A binder to this site on Enterococcus shikimate kinase had a mixed surface to deal with: a glycine-rich loop, acidic and basic side chains close together, and exposed hydrophobic patches. Covering such a surface strips water from charged groups, a cost that suitable partners have to repay.

Target sequence: MDSIVLIGFMGAGKTTISKELASTIDYHRVDMDDVLVERIGPINRYFEEHGEASFRQHETKLLKEAVEQSSVIATGGGVILQKENQNVLANKMVIYLKADPEVLIERIRNDKQNIRPNAANKNDGEIKKLFFSREKLYEKLAKVTVDTSYKTPQEIVQEILEKVGL

Starting nanobody: QVQLVESGGGLVQPGGSLRLSCAASGRSFESLFMNWVRQPPGKGLEWVSGIITGLGIKTYADSVEGRFTIIRDNDKKMVYLQMTSLKTEDTAVYYCAKGLETDRGILFKYEGQGTQVTVSS

Numbering runs sequentially along each chain rather than by an antibody scheme. All structures and outcomes here were computed, and none was checked by experiment. Each step was compared with the baseline, the best design up to that point.

## Step 1: L32R

Binder L32 lay against target Q82, and its backbone hydrogen-bonded to E52. Arginine came out far behind in the prediction. The nanobody could not be placed reliably, so there were no new contacts to explain why.

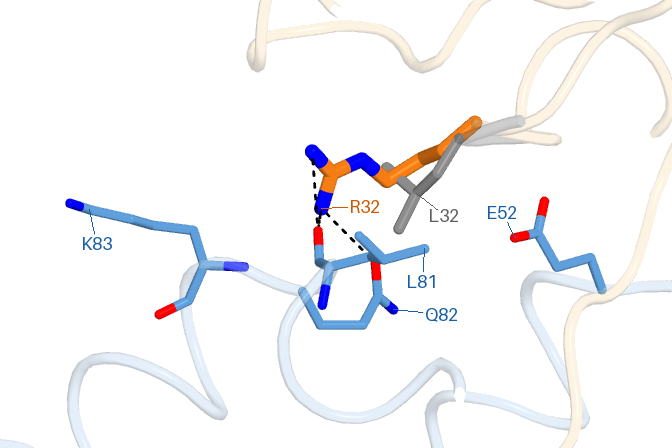
L32R near target E52 and Q82, with the old side chain gray, the new one orange and target residues blue. Each close-up shows one of several predicted models, with close polar atoms joined by dashes; the description keeps to bonds found in a majority of the models.

## Step 2: F108E

Binder F108 only grazed target F47. With glutamate, the modelled interface deteriorated. The new side chain found no firm partner, and binder L32 and L100 lost contacts with target E52, suggesting that phenylalanine had helped position its loop.

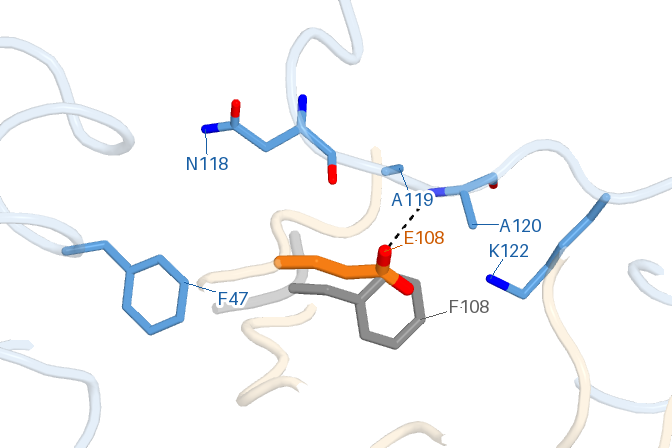
F108E beside target F47, N118 and K122.

## Step 3: L32I/L100M

Binder L32 contacted target E52 and Q82, while L100 nestled against target F47, E52 and F55. Replacing both brought a large predicted loss. Although both stayed hydrophobic, no dependable binding arrangement emerged, and neither substitution could be blamed individually.

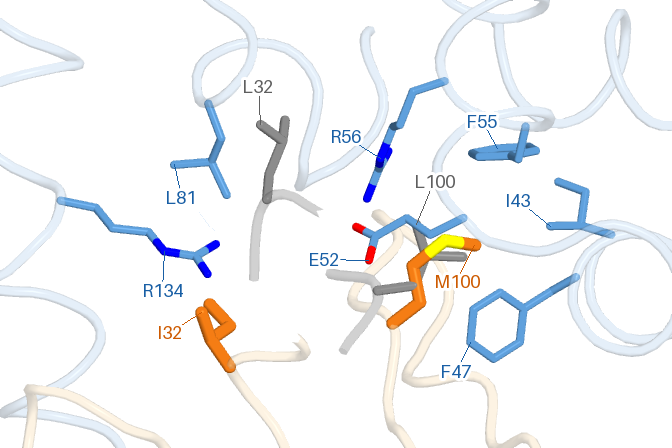
L32I/L100M with target F47, E52 and F55.

## Step 4: G99F/D103W

Binder G99 skimmed target F47 and E52. Binder D103, though close to the negative target D33, formed a salt bridge with K14, touched G76 and hydrogen-bonded to the G77 backbone. The pair fell far behind in the prediction, with no credible complex. Lost polar contacts or added bulk could each have been responsible.

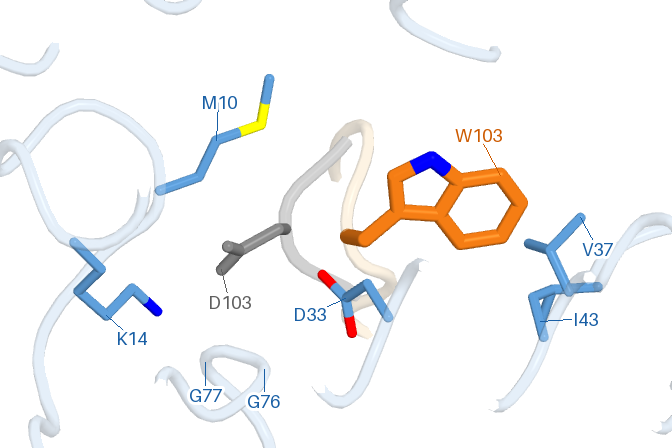
D103W among target K14, D33, G76 and G77.

## Step 5: S31Y/G99H

Binder S31 and G99 both brushed target E52, and G99 also brushed F47. The predicted loss was large, leaving the nanobody's placement uncertain. Perhaps position 99 needed glycine's small size or flexibility, but S31Y confounded that reading.

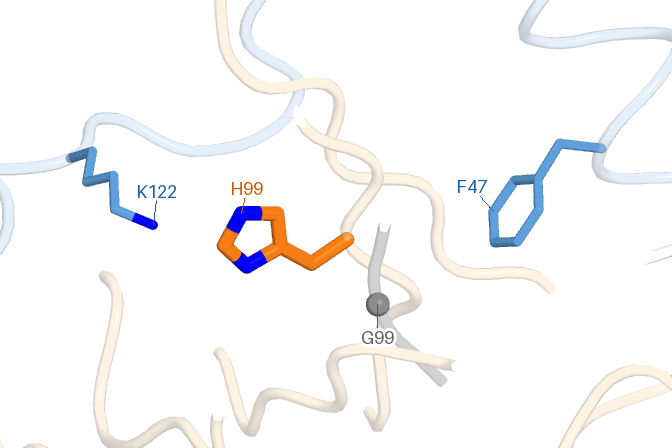
G99H near target F47 and K122.

## Step 6: G99Y/T102Q

Binder G99 lay at the edge of target F47 and E52, and T102 lightly touched target M10, I43 and G77. This variant came out far behind, without a trustworthy modelled complex. Every ring tried at position 99 had now accompanied a loss, though always alongside another substitution.

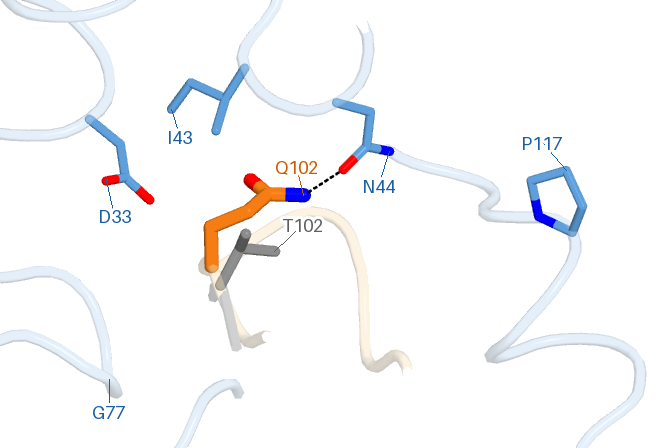
T102Q near target D33, I43 and G77.

## Step 7: I106S

Binder I106 rested on target L130. Serine produced a large predicted loss. No reliable complex remained, plausibly because a small polar group could not replace isoleucine's hydrophobic packing.

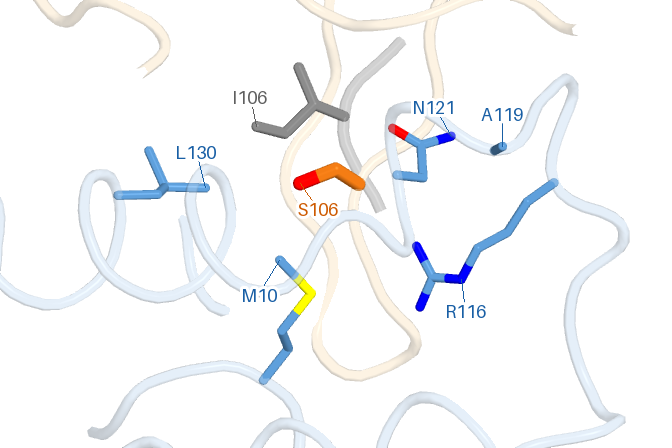
I106S with target M10, A119 and L130.

## Step 8: S31G/E101V

Binder S31 scarcely reached target E52. Binder E101 paired with target R134, lay against G78 and L81, and hydrogen-bonded through its backbone to R56. The modelled interface deteriorated sharply, and no placement was convincing. Losing the salt bridge was a likely contributor, although E101V was not tested alone.

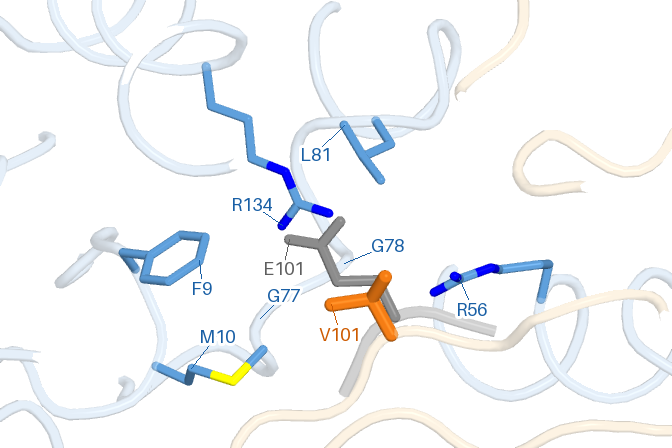
E101V among target R56, G78, L81 and R134.

## Step 9: F33W/L107Y

Binder F33 made a backbone hydrogen bond to target E52, and L107 sat against target N44, F47 and P117. The pair came out ahead in the prediction and became the baseline.

Both new residues kept those contacts, and W33 also reached target L130. Binder E101 gained packing against target G77 and a backbone-to-backbone hydrogen bond with G78, while binder T102 settled against target F55. In exchange, binder L32 lost its bond to target E52, and binder I106 left L130. The larger aromatics may have seated the loops better, but the credit could not be divided.

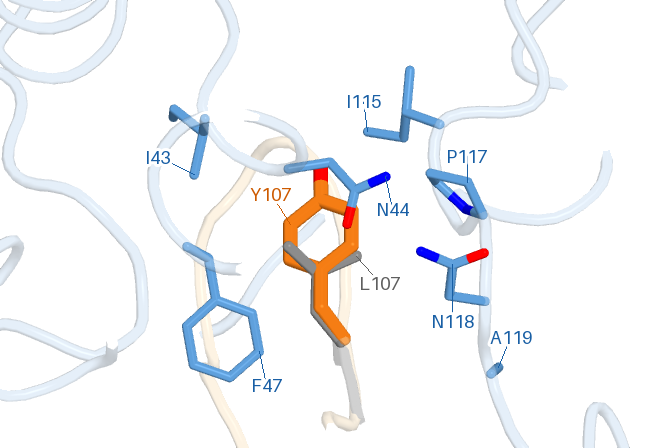
L107Y against target N44, F47 and P117.

## Step 10: R104N

Binder R104 lay along target D33 and formed a salt bridge with D34. Asparagine gave a predicted loss. It made only glancing contacts, and binder E101 lost its hydrogen bond to target G78. This acidic patch probably preferred a long, positive side chain.

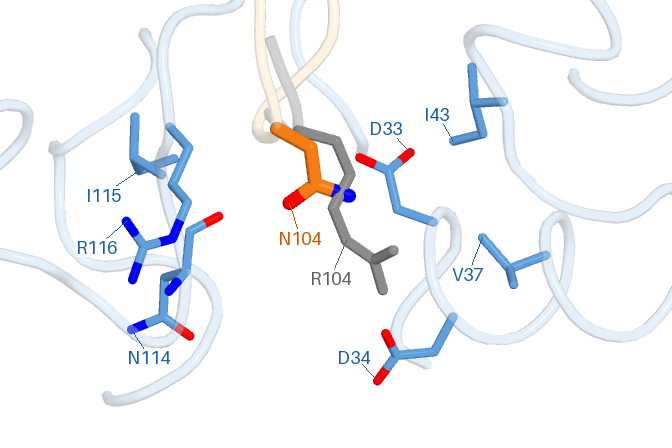
R104N near target D33, D34, N114 and R116.

## Step 11: T59E

Binder T59 just reached target K129, L130, S133 and R134. The modelled interface improved, and T59E was carried forward with F33W/L107Y. Glutamate leaned on L130 and formed a salt bridge with R134, so its extra length and negative charge apparently suited this basic stretch of helix.

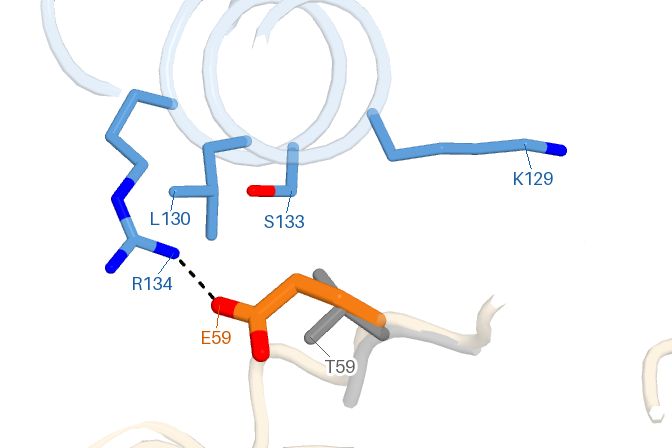
T59E beside target K129, L130, S133 and R134.

## Step 12: I52L

Binder I52 was packed against target L81. Its isomer came out far behind in the prediction. Leucine still touched L81, but binder S31, I57 and E59 lost contacts with target Q82, S133 and L130, respectively, while binder L32 and L45 gained others. Different branching may have shifted the nanobody, though the contacts did not explain so large a loss.

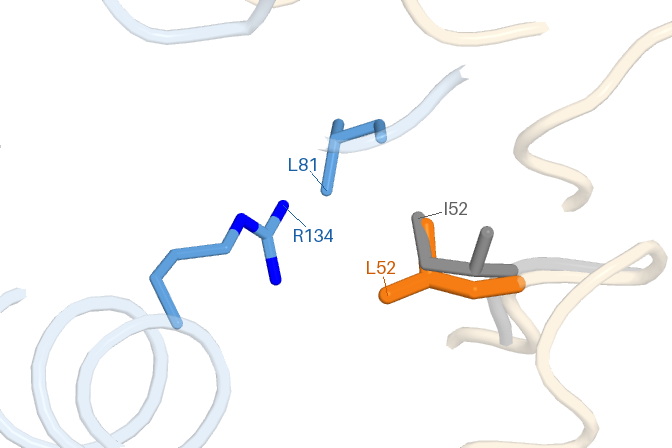
I52L with target L81 and R134.

## Step 13: I52D/F108H

Binder I52 covered target L81, while F108 grazed target F47 and E48. The result was a large predicted loss. D52 gained a salt bridge to target R134, and H108 a hydrogen bond to target E126. However, packing between position 52 and L81 disappeared, as did hydrogen bonds to target Q82 and G78. The new polar pairs seemingly could not compensate.

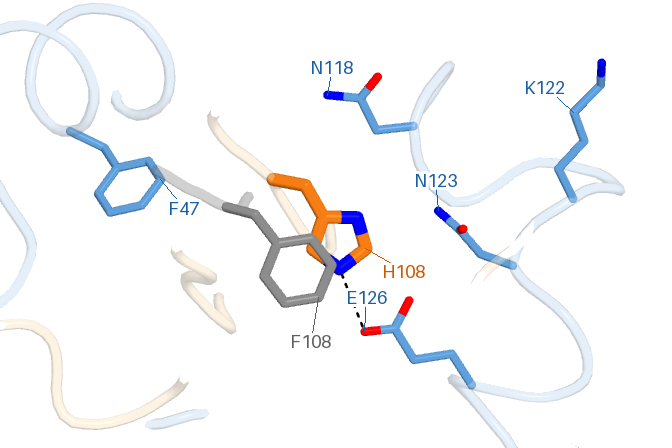
F108H near target F47, K122 and E126.

## Step 14: I106D

In this baseline, binder I106 rested against target M10. The modelled interface deteriorated badly with aspartate. It paired with target K122 instead, and binder S31, W33 and I57 lost contacts. Together with I106S, this suggested that the position needed hydrophobic bulk.

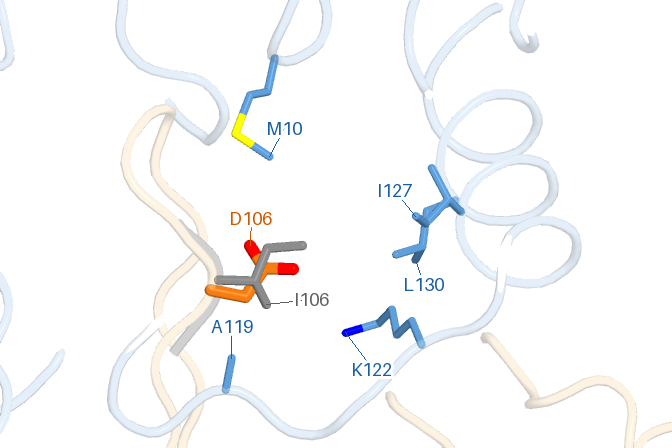
I106D among target M10, K122 and L130.

## Step 15: S31Q/L32A

Binder S31 hydrogen-bonded through its backbone to target Q82, and L32 now only skimmed target E52. The prediction was essentially unchanged, so the baseline stayed. Both new residues made marginal contacts, and binder L45 picked up target A120. Neither original side chain appeared essential in this background.

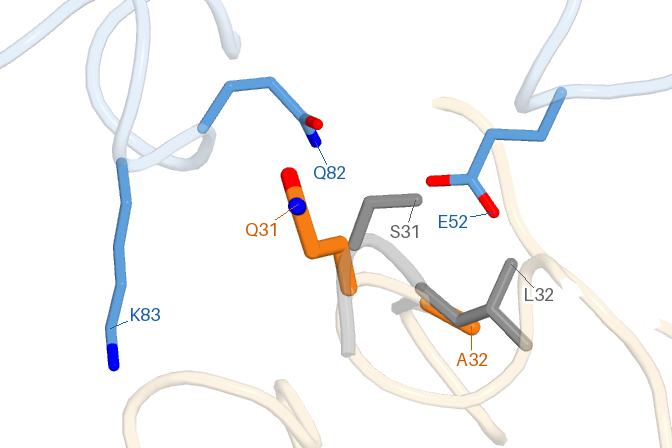
S31Q/L32A beside target E52, Q82 and K83.

## Step 16: Y107D

Binder Y107 lay across target N44, F47 and P117. Aspartate fell far behind in the prediction. It kept F47 and formed a salt bridge with target R116, but gave up N44 and P117. Covering this patch probably mattered more than adding a charge pair.

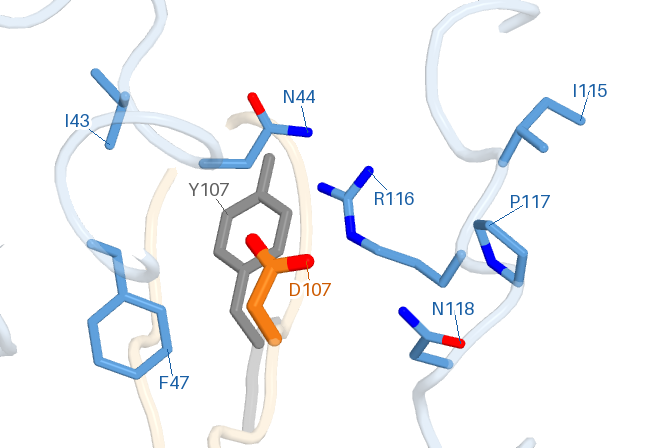
Y107D with target N44, F47, R116 and P117.

## Step 17: R104T/Y107L

Binder R104 engaged target D33 and D34, and Y107 covered target N44, F47 and P117. A predicted loss followed. Threonine lacked the salt bridge, leucine missed P117, and binder D103 lost its packing against target M10. This agreed with R104N but did not isolate tyrosine's contribution.

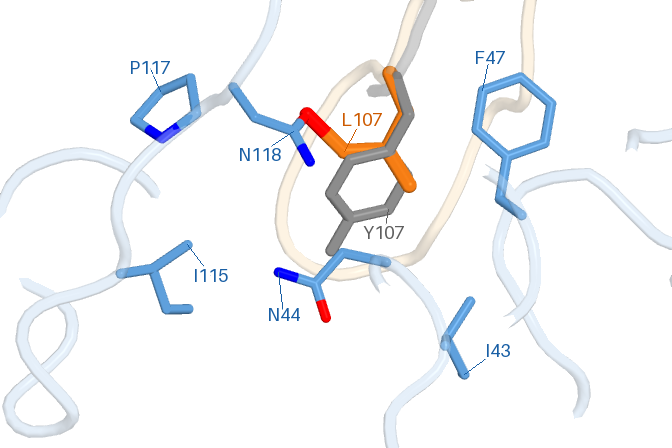
Y107L near target N44, F47 and P117.

## Step 18: D103W/G105E

Binder D103 paired with target K14 and contacted M10, D33, G76 and G77, while G105 brushed target I115 and R116. The variant came out far behind, with no reliable modelled complex. As in step 4, tryptophan may have disrupted a tight polar site, though the second substitution could also have contributed.

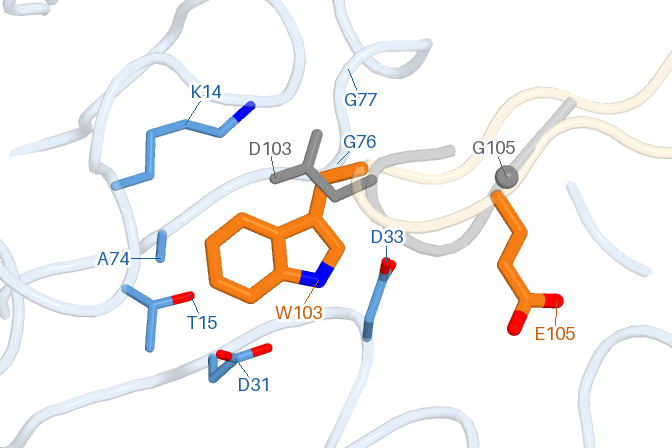
D103W/G105E with target K14, D33, G76 and G77.

## What the predictions favored

The best design carried F33W/T59E/L107Y. It came out ahead of the starting nanobody, and its interface was predicted with moderate confidence.

Final sequence: QVQLVESGGGLVQPGGSLRLSCAASGRSFESLWMNWVRQPPGKGLEWVSGIITGLGIKEYADSVEGRFTIIRDNDKKMVYLQMTSLKTEDTAVYYCAKGLETDRGIYFKYEGQGTQVTVSS

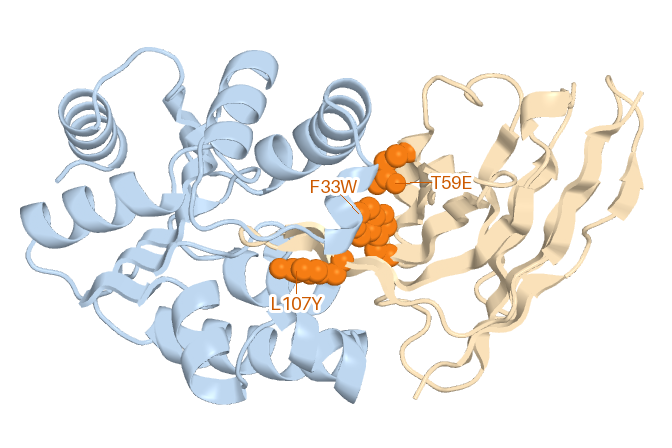
The final complex, with the target pale blue, the binder pale orange and the F33W/T59E/L107Y side chains as orange spheres.

The predictions favored complementary charges: binder E59 and E101 at target R134, binder D103 at target K14, and binder R104 at target D34. Single substitutions supported positions 59 and 104, whereas the evidence for 101 and 103 came from pairs. Binder D62 and E65 also met target K129 but were never varied.

Around these charges, the models preferred hydrophobic packing: isoleucine at binder 52 against target L81, isoleucine at 106 against target M10, and the aromatic pair W33 and Y107 against target L130 and the F47 and P117 patch, respectively. Binder positions 31 and 32 tolerated S31Q/L32A, although L32R had fared poorly in the starting design.

The predictions argued against small polar residues at binder 106, altered branching at 52 and, less certainly, bulky rings at 99 or 103. They also disfavored trading packing for charge: every variant with aspartate at 52, 106 or 107 gained a salt bridge and still came out far behind.